# Varying an antibody against a Cro/C1-type HTH protein

The target is a Cro/C1-type HTH DNA-binding domain-containing protein from Phyllobacterium sp. YR620.

Target sequence: MPVKLKETKDRRVSTLYLQSWLKHRGMTSAELASRIEASTSVISKLLNGKQRYNQDLLERIAFVLDCDIPALFRDPDKPSANELIDRMSPDDRDRSMKILQTMVPKKTG

Starting antibody Fv, with heavy (HC) and light (LC) chains each numbered sequentially: VH: EVKLQESGGGLVQPGGSLKLSCATSGFTFRRYRMYWVRQTPEKRLEWVAYIFESGGSQYYPDTVKGRFTISRDNAKNTLYLQMSRLKSEDTAMYYCARYERFGALAYWGQGTTVTVSS VL: DIVLTQSPSSLSASLGDTITITCHASQNLGYYVSWYQQKPGNIPKLLIYKASTLYTGVPSRFSGSGSGTGFTLTISSLQPEDIATYYCQQTFTVRLTFGGGTKLEIK

Predicted complex (target, then binder):
């Protein structure tokens, strides 16, 4: 039998940071739905803990949010950037750092 | 240095099968999503397969779904495309390409030619 | 499926000219369009991603603009090495569809 509602809700709530990722990327749930080719109802249910996710759905979400699947289960505002960078090749590390620096605001004022 | 090298192309009759390989080096292959993209004799580009880092999810356009299978061996740093029930429309140069952020394909192999003709 | 319509399909221009190539999408893509250059006999090379961001090493005479359904690649100060076919590509979904290409020739 598939996972029971309470177990699925508890598991998803404790591990999936989808709403935080949408805010982090400045993306609406409607945009996410369109890009992963799912209904807005699917995204709404994921956000409210009313729908199970599978590997395919998580992969499409991770693609659109420009992160890997494990990152979806961590707070995007508290990522271990050193952990991600340490797993990259030297060339990819340098390129990724250059890109990330252009995306980060240098100051507030 | 990132290197991608396709092999396994050739001449095949309609209905035949072929398996393409893409040997990779110069990067941590298991951490990258990969595409197969083909270029027709009319010079049109089209994606034909996509595979996630773990090999878990694969996507195909309707034109090849059910006939083509993308796979990867992360221990051997090699990407594969199994093609079955080949049609003349599948005649093309086949490239493997590494996915970059925002869907950009910055690294392409040199390609391998598949010709399907009776 | 997301359809990208490039125009023109071919063009001929003089050295030093500024030319534009357009890419029209069948749906709103936000900024998720890339542009590629393919010189004769060569593999495609990435020029621009996110509609307007130049890829590393691409000359500044190349620029991209647009959002939503309309996107433009502009090449200023046309050089002999710019003889190529140019492709737009949507990166909105995993289904990375390409435009039909624009063949550029230099008079």
């Amino acid at each position: 039998m598939p996972v029971k509602l309470k177990e699925t809700k508890d598991r998803r709530v404790s591990t999936l940071y989808l709403q935080s990722w949408l805010k982090h990327r400045g993306m609406t749930s409607a945009e996410l739905a369109s890009r992963i080719e799912a209904s807005t109802s699917v995204i709404s249910k994921l956000l409210n803990g009313k729908q199970r996710y599978n590997q395919d759905l998580l992969e499409r979400i991770a693609f659109v949010l420009d992160c890997d699947i494990p990152a979806l289960f961590r707070d995007p505002d508290k990522p271990s950037a050193n952990e991600l960078i340490d797993r990259m090749s030297p060339d990819d590390r340098d390129r990724s750092m250059k890109i990330l620096q252009t995306m980060v605001p240098k100051k507030t004022g | 240095e990132v290197k991608l090298q396709e092999s396994g192309g050739g001449l095949v009759q309609p209905g035949g099968s072929l398996k393409l390989s893409c040997a990779t080096s110069g990067f941590t292959f298991r951490r990258y999503r990969m595409y197969w993209v083909r270029q027709t004799p009319e010079k049109r580009l089209e994606w034909v397969a996509y595979i996630f880092e773990s090999g878990g999810s694969q996507y195909y356009p309707d034109t090849v779904k059910g006939r083509f299978t993308i796979s990867r061996d992360n221990a051997k740093n090699t990407l594969y495309l199994q093609m079955s029930r080949l049609k003349s429309e599948d005649t093309a140069m086949y490239y493997c390409a590494r996915y970059e952020r925002f869907g950009a394909l910055a690294y392409w192999g040199q390609g391998t030619t598949v010709t399907v003709s009776s | 499926d997301i359809v990208l319509t490039q125009s023109p399909s071919s063009l001929s221009a003089s050295l030093g000219d500024t030319i534009t190539i357009t890419c029209h999408a069948s749906q709103n893509l936000g900024y998720y369009v890339s542009w590629y250059q393919q010189k004769p006999g060569n593999i495609p090379k990435l020029l621009i991603y996110k509609a307007s961001t130049l890829y590393t090493g691409v000359p500044s005479r190349f620029s991209g603009s647009g959002s939503g359904t309309g996107f433009t690649l502009t090449i200023s100060s046309l050089q002999p090495e710019d003889i190529a076919t140019y492709y737009c590509q949507q990166t909105f979904t995993v289904r990375l569809t390409f435009g039909g290409g624009t063949k550029l020739e230099i008079k």

All structures and outcomes here are computed predictions about the interface, not measurements.

## LC Thr91Ser/Phe92Trp

The starting design is our first parent. LC Thr91 grazes target Arg35 and Phe63, while LC Phe92 lies against target Ser34 and Arg35, its backbone hydrogen-bonded to Arg35. Is this variant predicted to bind worse than the parent?

Prediction: No, it is about equivalent, so the parent stays. LC Ser91 makes a backbone hydrogen bond to target Arg35. The larger LC Trp92 reaches target Glu31 and hydrogen-bonds to Ser34, yet these additions bring no clear benefit.

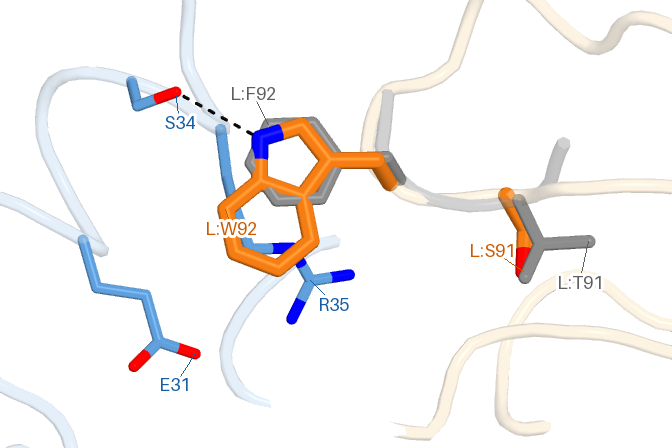
LC Thr91Ser/Phe92Trp near target Glu31, Ser34 and Arg35, with old side chains gray, new ones orange and target residues blue. These views use one predicted model apiece and draw its polar contacts as dashes; only those that persist from model to model count as bonds in the text.

## HC Phe52Ile/Gly56Ser

HC Phe52 rests on target Glu59 and Ile69, and HC Gly56 just brushes target Gln55 and Glu59. Would these replacements be expected to mature affinity?

Prediction: No, they erode it and are dropped. HC Ser56 hydrogen-bonds to target Gln55, but HC Ile52 keeps only the Glu59 contact. Isoleucine may give up the ring's reach while offering the carboxylate nothing polar.

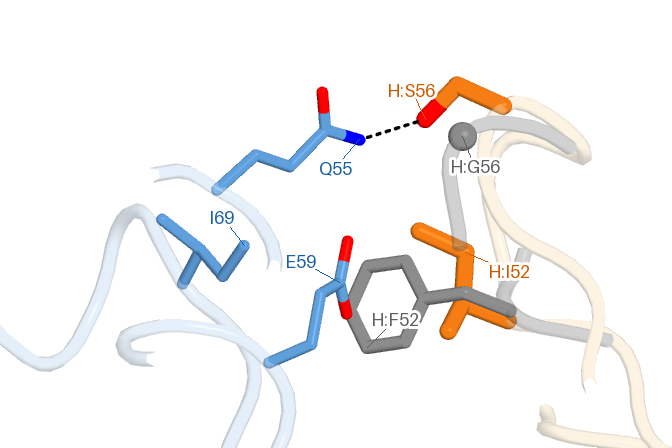
HC Phe52Ile/Gly56Ser with target Gln55, Glu59 and Ile69.

## HC Phe52Met/Arg101Glu/Phe102Thr

HC Phe52 touches target Glu59 and Ile69. HC Arg101 forms a salt bridge with target Asp66, close to the like-charged Arg25, and HC Phe102 grazes Asp66. Should we expect binding to rise or fall?

Prediction: Fall, most likely, so we keep the parent. HC Met52 meets target Asp68 instead, HC Glu101 and Thr102 make no lasting contact, and the antibody repositions. Salt bridges to target Asp66 and, from LC Arg95, to target Glu37 disappear, which may contribute.

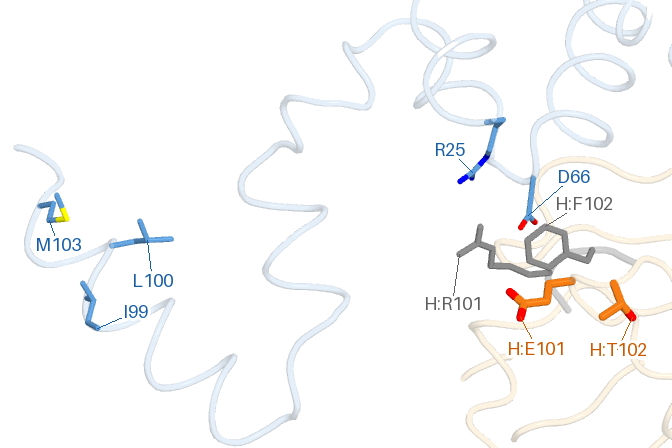
HC Arg101Glu/Phe102Thr with target Arg25 and Asp66.

## HC Phe52Asn/LC Phe92Trp

Both phenylalanines lie against the target, HC Phe52 on Glu59 and Ile69, LC Phe92 on Ser34 and Arg35. Is the modelled binding worse than the parent's?

Prediction: No, it is better, and this variant becomes the parent. HC Asn52 hydrogen-bonds to target Glu59, and LC Trp92 again adds target Glu31 and a bond to Ser34. The antibody settles differently, losing the Glu37 salt bridge, but HC Arg33 now pairs with target Glu59 and HC Tyr50 hydrogen-bonds to it. Surrounding that carboxylate with donors plausibly helps, though neither replacement is tested alone.

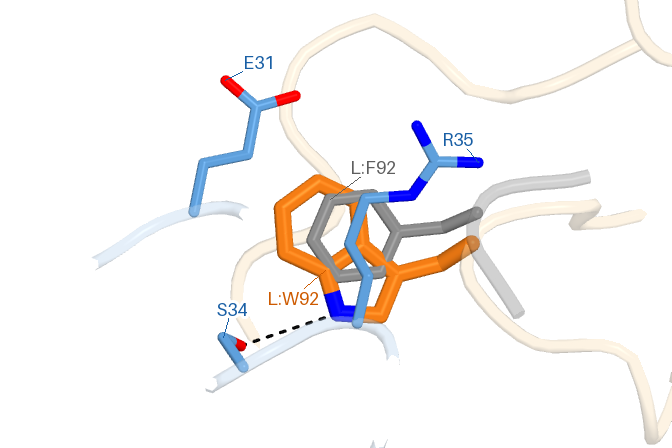
LC Phe92Trp with target Glu31, Ser34 and Arg35.

## HC Arg33Asn/Tyr35Met

HC Arg33 forms a salt bridge with target Glu59, hydrogen-bonds to the backbone of Ala62 and Cys67, and leans on Phe63. HC Tyr35 only skims target Phe63. Would this count as affinity maturation in the model?

Prediction: No, affinity erodes sharply, and the variant is discarded. HC Asn33 merely grazes target Asp66, HC Met35 has no stable partner, and the repositioned antibody loses HC Tyr50's hold on target Glu59. Asparagine probably lacks the length and charge to replace arginine's network.

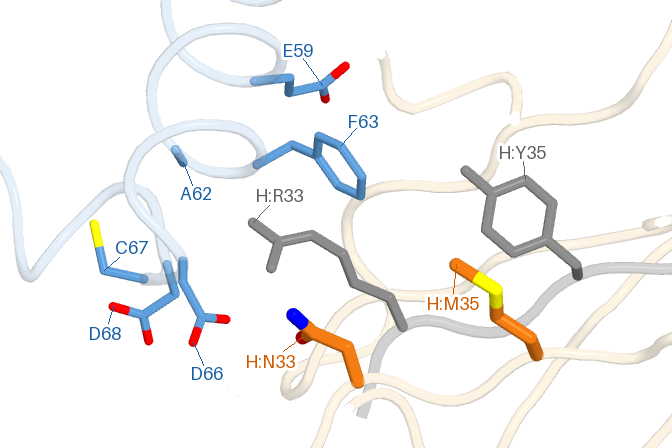
HC Arg33Asn/Tyr35Met with target Glu59, Ala62, Phe63, Asp66 and Cys67.

## HC Tyr50Phe/Tyr59Trp

HC Tyr50 hydrogen-bonds to target Glu59 and touches Phe63. HC Tyr59 bonds to both the side chain and backbone of target Asp56 and lies along Glu59. Would this pair be expected to raise or lower binding?

Prediction: Lower it, most likely, leaving the parent in place. HC Phe50 retains only target Phe63. HC Trp59 still bonds to target Asp56, though not to its backbone, and meets Arg60. HC Arg33 also loses its salt bridge, suggesting that the tyrosine hydroxyls help organize this acidic patch.

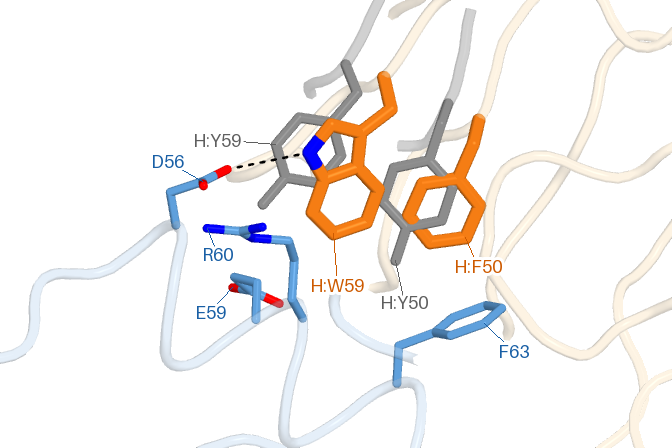
HC Tyr50Phe/Tyr59Trp with target Asp56, Glu59, Arg60 and Phe63.

## HC Phe102Leu/LC Val94Ile

In this parent HC Phe102 has no consistent partner, and LC Val94 sits against target Phe63. Does the variant come out worse in predicted binding?

Prediction: No, it comes out better and is the new parent. HC Leu102 nestles against target Asp66 and bonds to it through its own backbone. LC Ile94, one carbon larger than valine, touches target Arg60 as well as Phe63. A closer fit at either site could explain the gain.

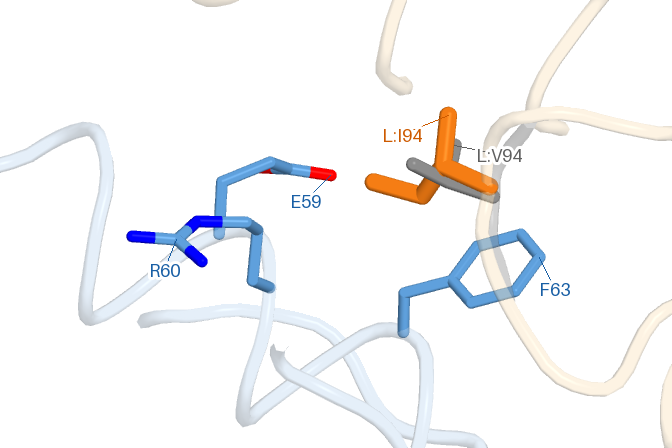
LC Val94Ile with target Glu59, Arg60 and Phe63, the old binder overlaid on the new pose.

## HC Asn52Met/Arg101Glu/Leu102Ile

HC Asn52 hydrogen-bonds to target Glu59. HC Arg101, near target Arg25, contacts Asp66 and bonds to the Asp86 backbone, while HC Leu102 also engages target Asp66. Are these replacements predicted to mature affinity?

Prediction: No, they erode it, and none is kept. HC Met52 touches target Gln55 and Glu59 without hydrogen bonding, HC Glu101 hardly reaches target Asp66, and HC Ile102 loses contact. Each site gives up a hydrogen bond, so we cannot single one out.

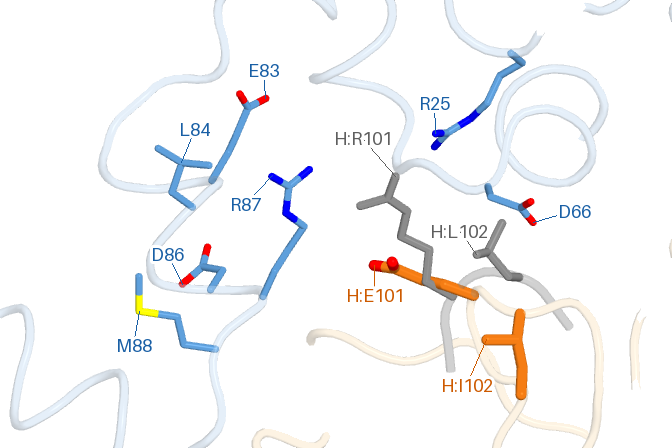
HC Arg101Glu/Leu102Ile with target Arg25, Asp66 and Asp86.

## HC Arg33Met/LC Trp92Phe

HC Arg33 links target Glu59, Phe63 and the Cys67 backbone. LC Trp92 covers target Glu31, Ser34 and Arg35. Which way should predicted binding move?

Prediction: Far down, so the parent stands. HC Met33 preserves only the contact with target Phe63, and LC Phe92 gives up target Glu31 and the Ser34 hydrogen bond. Since those tryptophan contacts showed no clear benefit in the first variant, losing arginine's charged, hydrogen-bonding tip is the likelier cause.

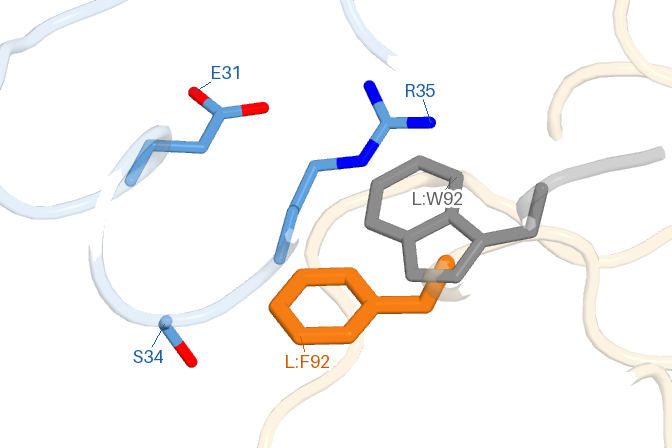
LC Trp92Phe with target Glu31, Ser34 and Arg35.

## HC Glu53Gln/Gly56Ser/Arg101Ser

HC Glu53 sits near the like-charged target Glu59, and HC Gly56 bonds through its backbone to target Gln55. HC Arg101 contacts target Asp66 and Asp86, with Arg25 nearby. Is this variant expected to bind worse than the parent?

Prediction: No, it binds better and takes over as parent. HC Gln53 rests on target Asp68, HC Ser56 bonds to target Gln55, and HC Ser101 bonds to target Asp66 and the Asp86 backbone. Relieving charge repulsion while keeping polar contacts may be what helps, even though HC Leu102 and LC Trp92 each lose a hydrogen bond.

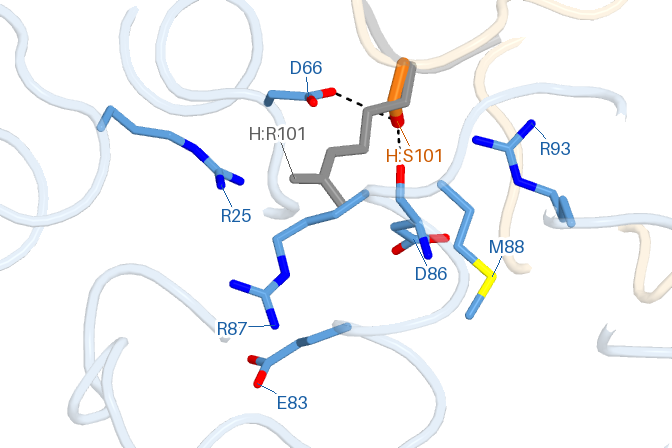
HC Arg101Ser with target Arg25, Asp66 and Asp86.

## HC Arg31Trp/Asn52Asp/LC Thr93Ala

HC Arg31 touches target Asn82, HC Asn52 bonds to target Glu59, and LC Thr93 skims target Arg35, Glu37 and Phe63. Would the model call this an affinity-maturing change?

Prediction: No, affinity drops steeply, and the parent is retained. HC Trp31 meets target Asp86, and LC Ala93 remains marginal. HC Asp52 is the main suspect: it has nearly asparagine's shape but confronts target Glu59 with a negative charge instead of a donor.

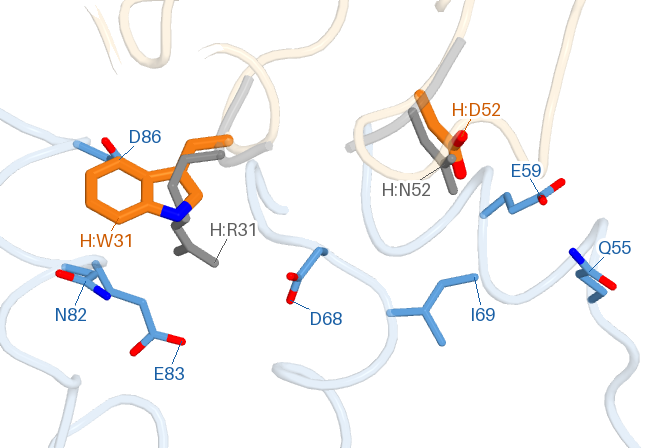
HC Arg31Trp/Asn52Asp with target Glu59, Asn82 and Asp86.

## HC Arg31Leu/Leu102Met/LC Arg95His

HC Arg31 lies against target Asn82, HC Leu102 now only grazes target Asp66, and LC Arg95 has no regular partner. Would you expect stronger or weaker binding?

Prediction: Neither; it likely stays about level, and the parent is unchanged. HC Leu31 touches target Asp86, HC Met102 and LC His95 make no lasting contact, and HC Thr28 gains a hydrogen bond to target Arg93. The replaced side chains seem to matter little in this parent.

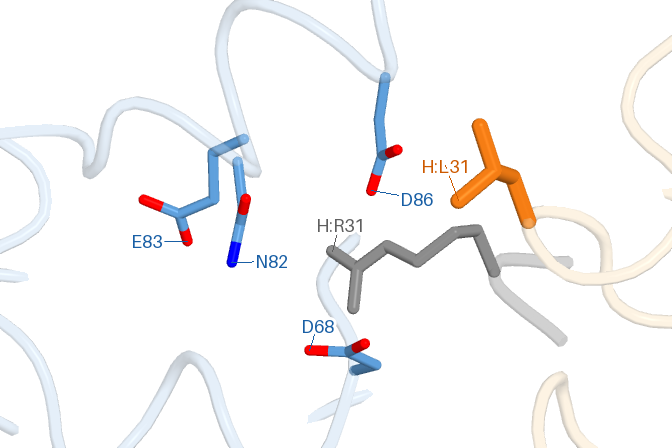
HC Arg31Leu with target Asp68, Asn82, Glu83 and Asp86.

## HC Asn52Tyr/LC Thr56Tyr

HC Asn52 hydrogen-bonds to target Glu59, and LC Thr56 to target Asp91. Is the double tyrosine variant a poorer binder in the prediction?

Prediction: Yes, it is poorer and is set aside. HC Tyr52 reaches target Ile69 and bonds to its backbone, but no longer hydrogen-bonds to Glu59. LC Tyr56 loses target Asp91. Small polar side chains may fit these carboxylates better than bulky rings.

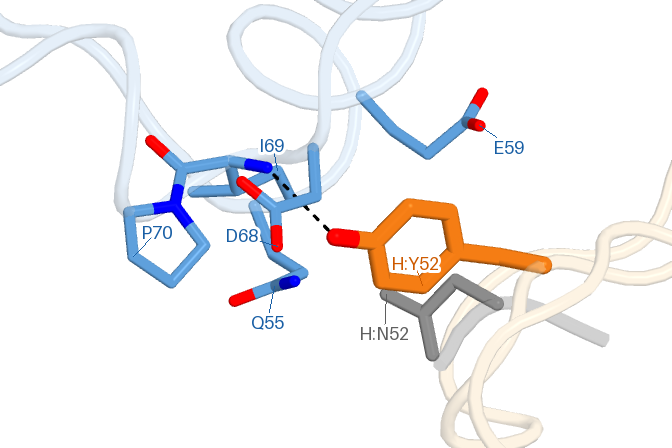
HC Asn52Tyr with target Glu59, Asp68 and Ile69.

## LC Tyr32Arg/Tyr55Ser

LC Tyr32 lies against target Arg35 and hydrogen-bonds to it, while LC Tyr55 rests on target Pro90. Should we expect affinity to mature?

Prediction: No, it stays roughly flat, and we keep the parent. LC Arg32 still touches target Arg35, now charge against like charge, and LC Ser55 loses target Pro90. The contacts do not explain why this is tolerated.

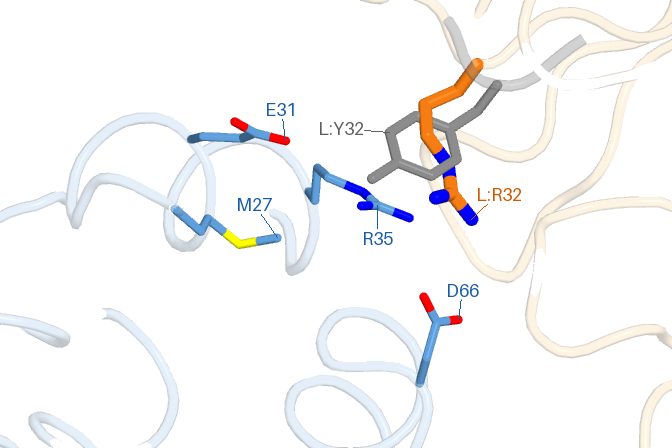
LC Tyr32Arg with target Glu31 and Arg35.

## HC Tyr32Asp/Arg33Gln/Leu102Tyr

HC Tyr32 contacts target Arg93, and HC Leu102 brushes target Asp66. HC Arg33 engages target Glu59, Ala62, Phe63 and Cys67. Is this set expected to raise or lower binding?

Prediction: Lower it, most likely, so it is not carried forward. HC Asp32 and Tyr102 find no stable partners, HC Gln33 only grazes target Phe63, and the antibody moves. As with asparagine and methionine, a neutral residue apparently cannot do the work of HC Arg33.

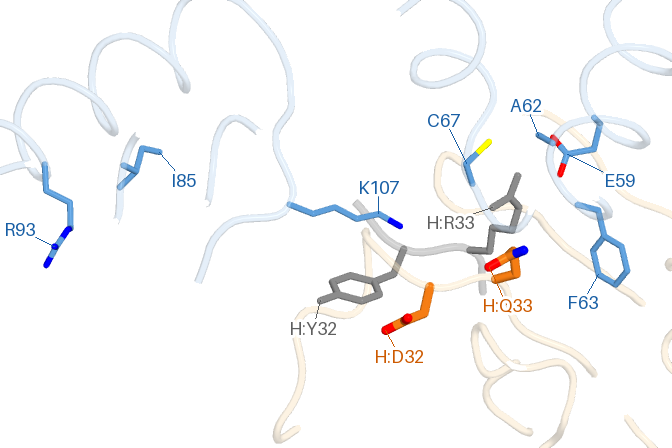
HC Tyr32Asp/Arg33Gln with target Glu59, Ala62, Phe63, Cys67 and Arg93.

## HC Tyr32Arg/Tyr107His/LC Thr91Gly

HC Tyr32 leans on target Arg93, HC Tyr107 hydrogen-bonds to target Asp94, and the LC Thr91 backbone bonds to target Arg35. Is computed binding worse than the parent's?

Prediction: No, it is about equivalent, and the parent remains. HC Arg32 and His107 both lose contact, suggesting that those tyrosines are dispensable. LC Gly91 keeps the bond to target Arg35, which needs no side chain.

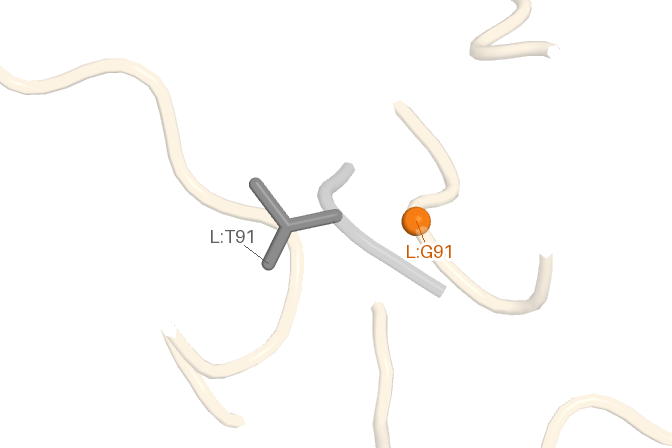
Close-up of LC Thr91Gly, with no target residue near enough to draw.

## HC Tyr50Arg/Asn52Asp/Tyr59Lys

HC Tyr50 and Asn52 both hydrogen-bond to target Glu59, with the tyrosine also touching Phe63. HC Tyr59 bonds to target Asp56. Would this charged trio be predicted to mature affinity?

Prediction: No, it erodes affinity and is dropped. HC Arg50 and Lys59 form salt bridges with target Glu59 and Asp56, respectively. However, HC Asp52 faces target Glu59, HC Lys59 approaches target Arg60, and HC Ser57 loses its hydrogen bonds. Repulsion and lost contacts probably outweigh the new bridges.

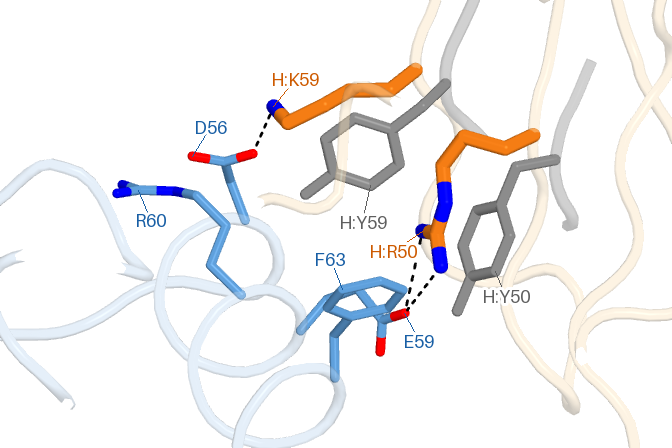
HC Tyr50Arg/Tyr59Lys with target Asp56, Glu59, Arg60 and Phe63.

## HC Tyr99Phe/Ser101Glu

HC Tyr99 sits against target Phe63, and HC Ser101 bonds to target Asp66 and the Asp86 backbone. Should predicted binding go up or down?

Prediction: Neither; it is likely about unchanged, so the parent stays. HC Phe99 keeps target Phe63, suggesting that the ring suffices. HC Glu101 loses serine's bonds and sits near the like-charged target Asp66, with no clear penalty. Glutamate here may therefore not be what hurt the earlier variants carrying it.

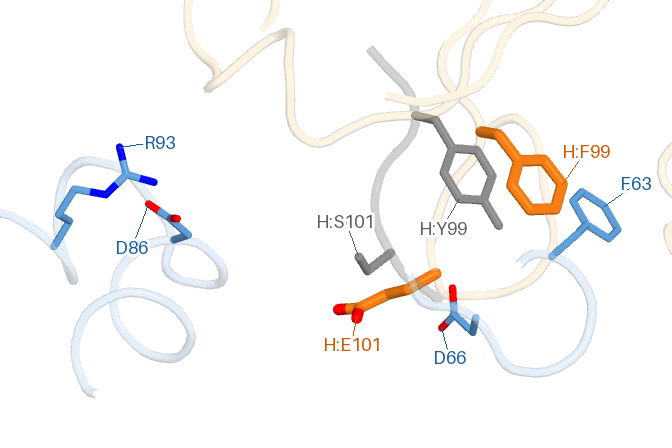
HC Tyr99Phe/Ser101Glu with target Phe63, Asp66, Asp86 and Arg93.

## The resulting design and what the target wants

The best design carries HC Phe52Asn/Glu53Gln/Gly56Ser/Arg101Ser/Phe102Leu and LC Phe92Trp/Val94Ile. It is predicted to bind far better than the start, with a confidently modelled interface.

Final sequence: VH: EVKLQESGGGLVQPGGSLKLSCATSGFTFRRYRMYWVRQTPEKRLEWVAYINQSGSSQYYPDTVKGRFTISRDNAKNTLYLQMSRLKSEDTAMYYCARYESLGALAYWGQGTTVTVSS VL: DIVLTQSPSSLSASLGDTITITCHASQNLGYYVSWYQQKPGNIPKLLIYKASTLYTGVPSRFSGSGSGTGFTLTISSLQPEDIATYYCQQTWTIRLTFGGGTKLEIK

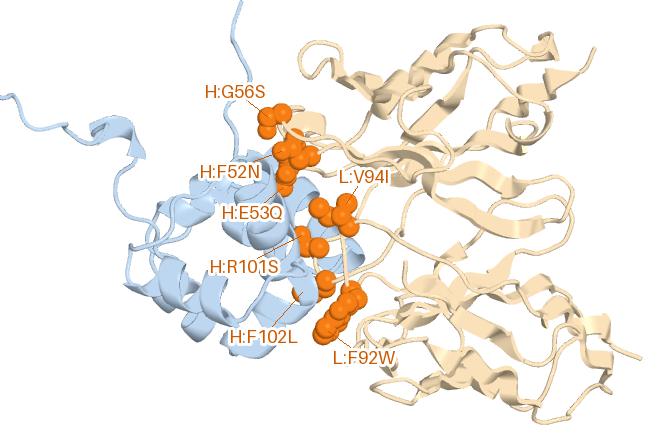
The whole final complex, with the target pale blue, the binder pale orange and side chains that differ from the start as orange spheres.

The predictions favor an interface centered on target Glu59 and Phe63. HC Arg33 serves both and reaches the neighboring target backbone. Around it, they favor neutral hydrogen-bond donors: HC Tyr50, Asn52 and Ser57 for target Glu59, and HC Tyr59 for target Asp56. Target Phe63 suits nonpolar contact from an aromatic ring at HC 99 and from LC Ile94.

Neutral polar residues at HC 53, 56 and 101 are favored as a group, although HC 101 tolerates glutamate. HC 31, 32, 102 and 107 and LC 32, 55, 91 and 95 also accept some replacements with little predicted change.

The predictions argue against removing HC Arg33, replacing the HC 50 and 59 tyrosines together, or putting an acidic or bulky residue at HC 52. Because every variant combines replacements, these preferences for individual positions remain inferences.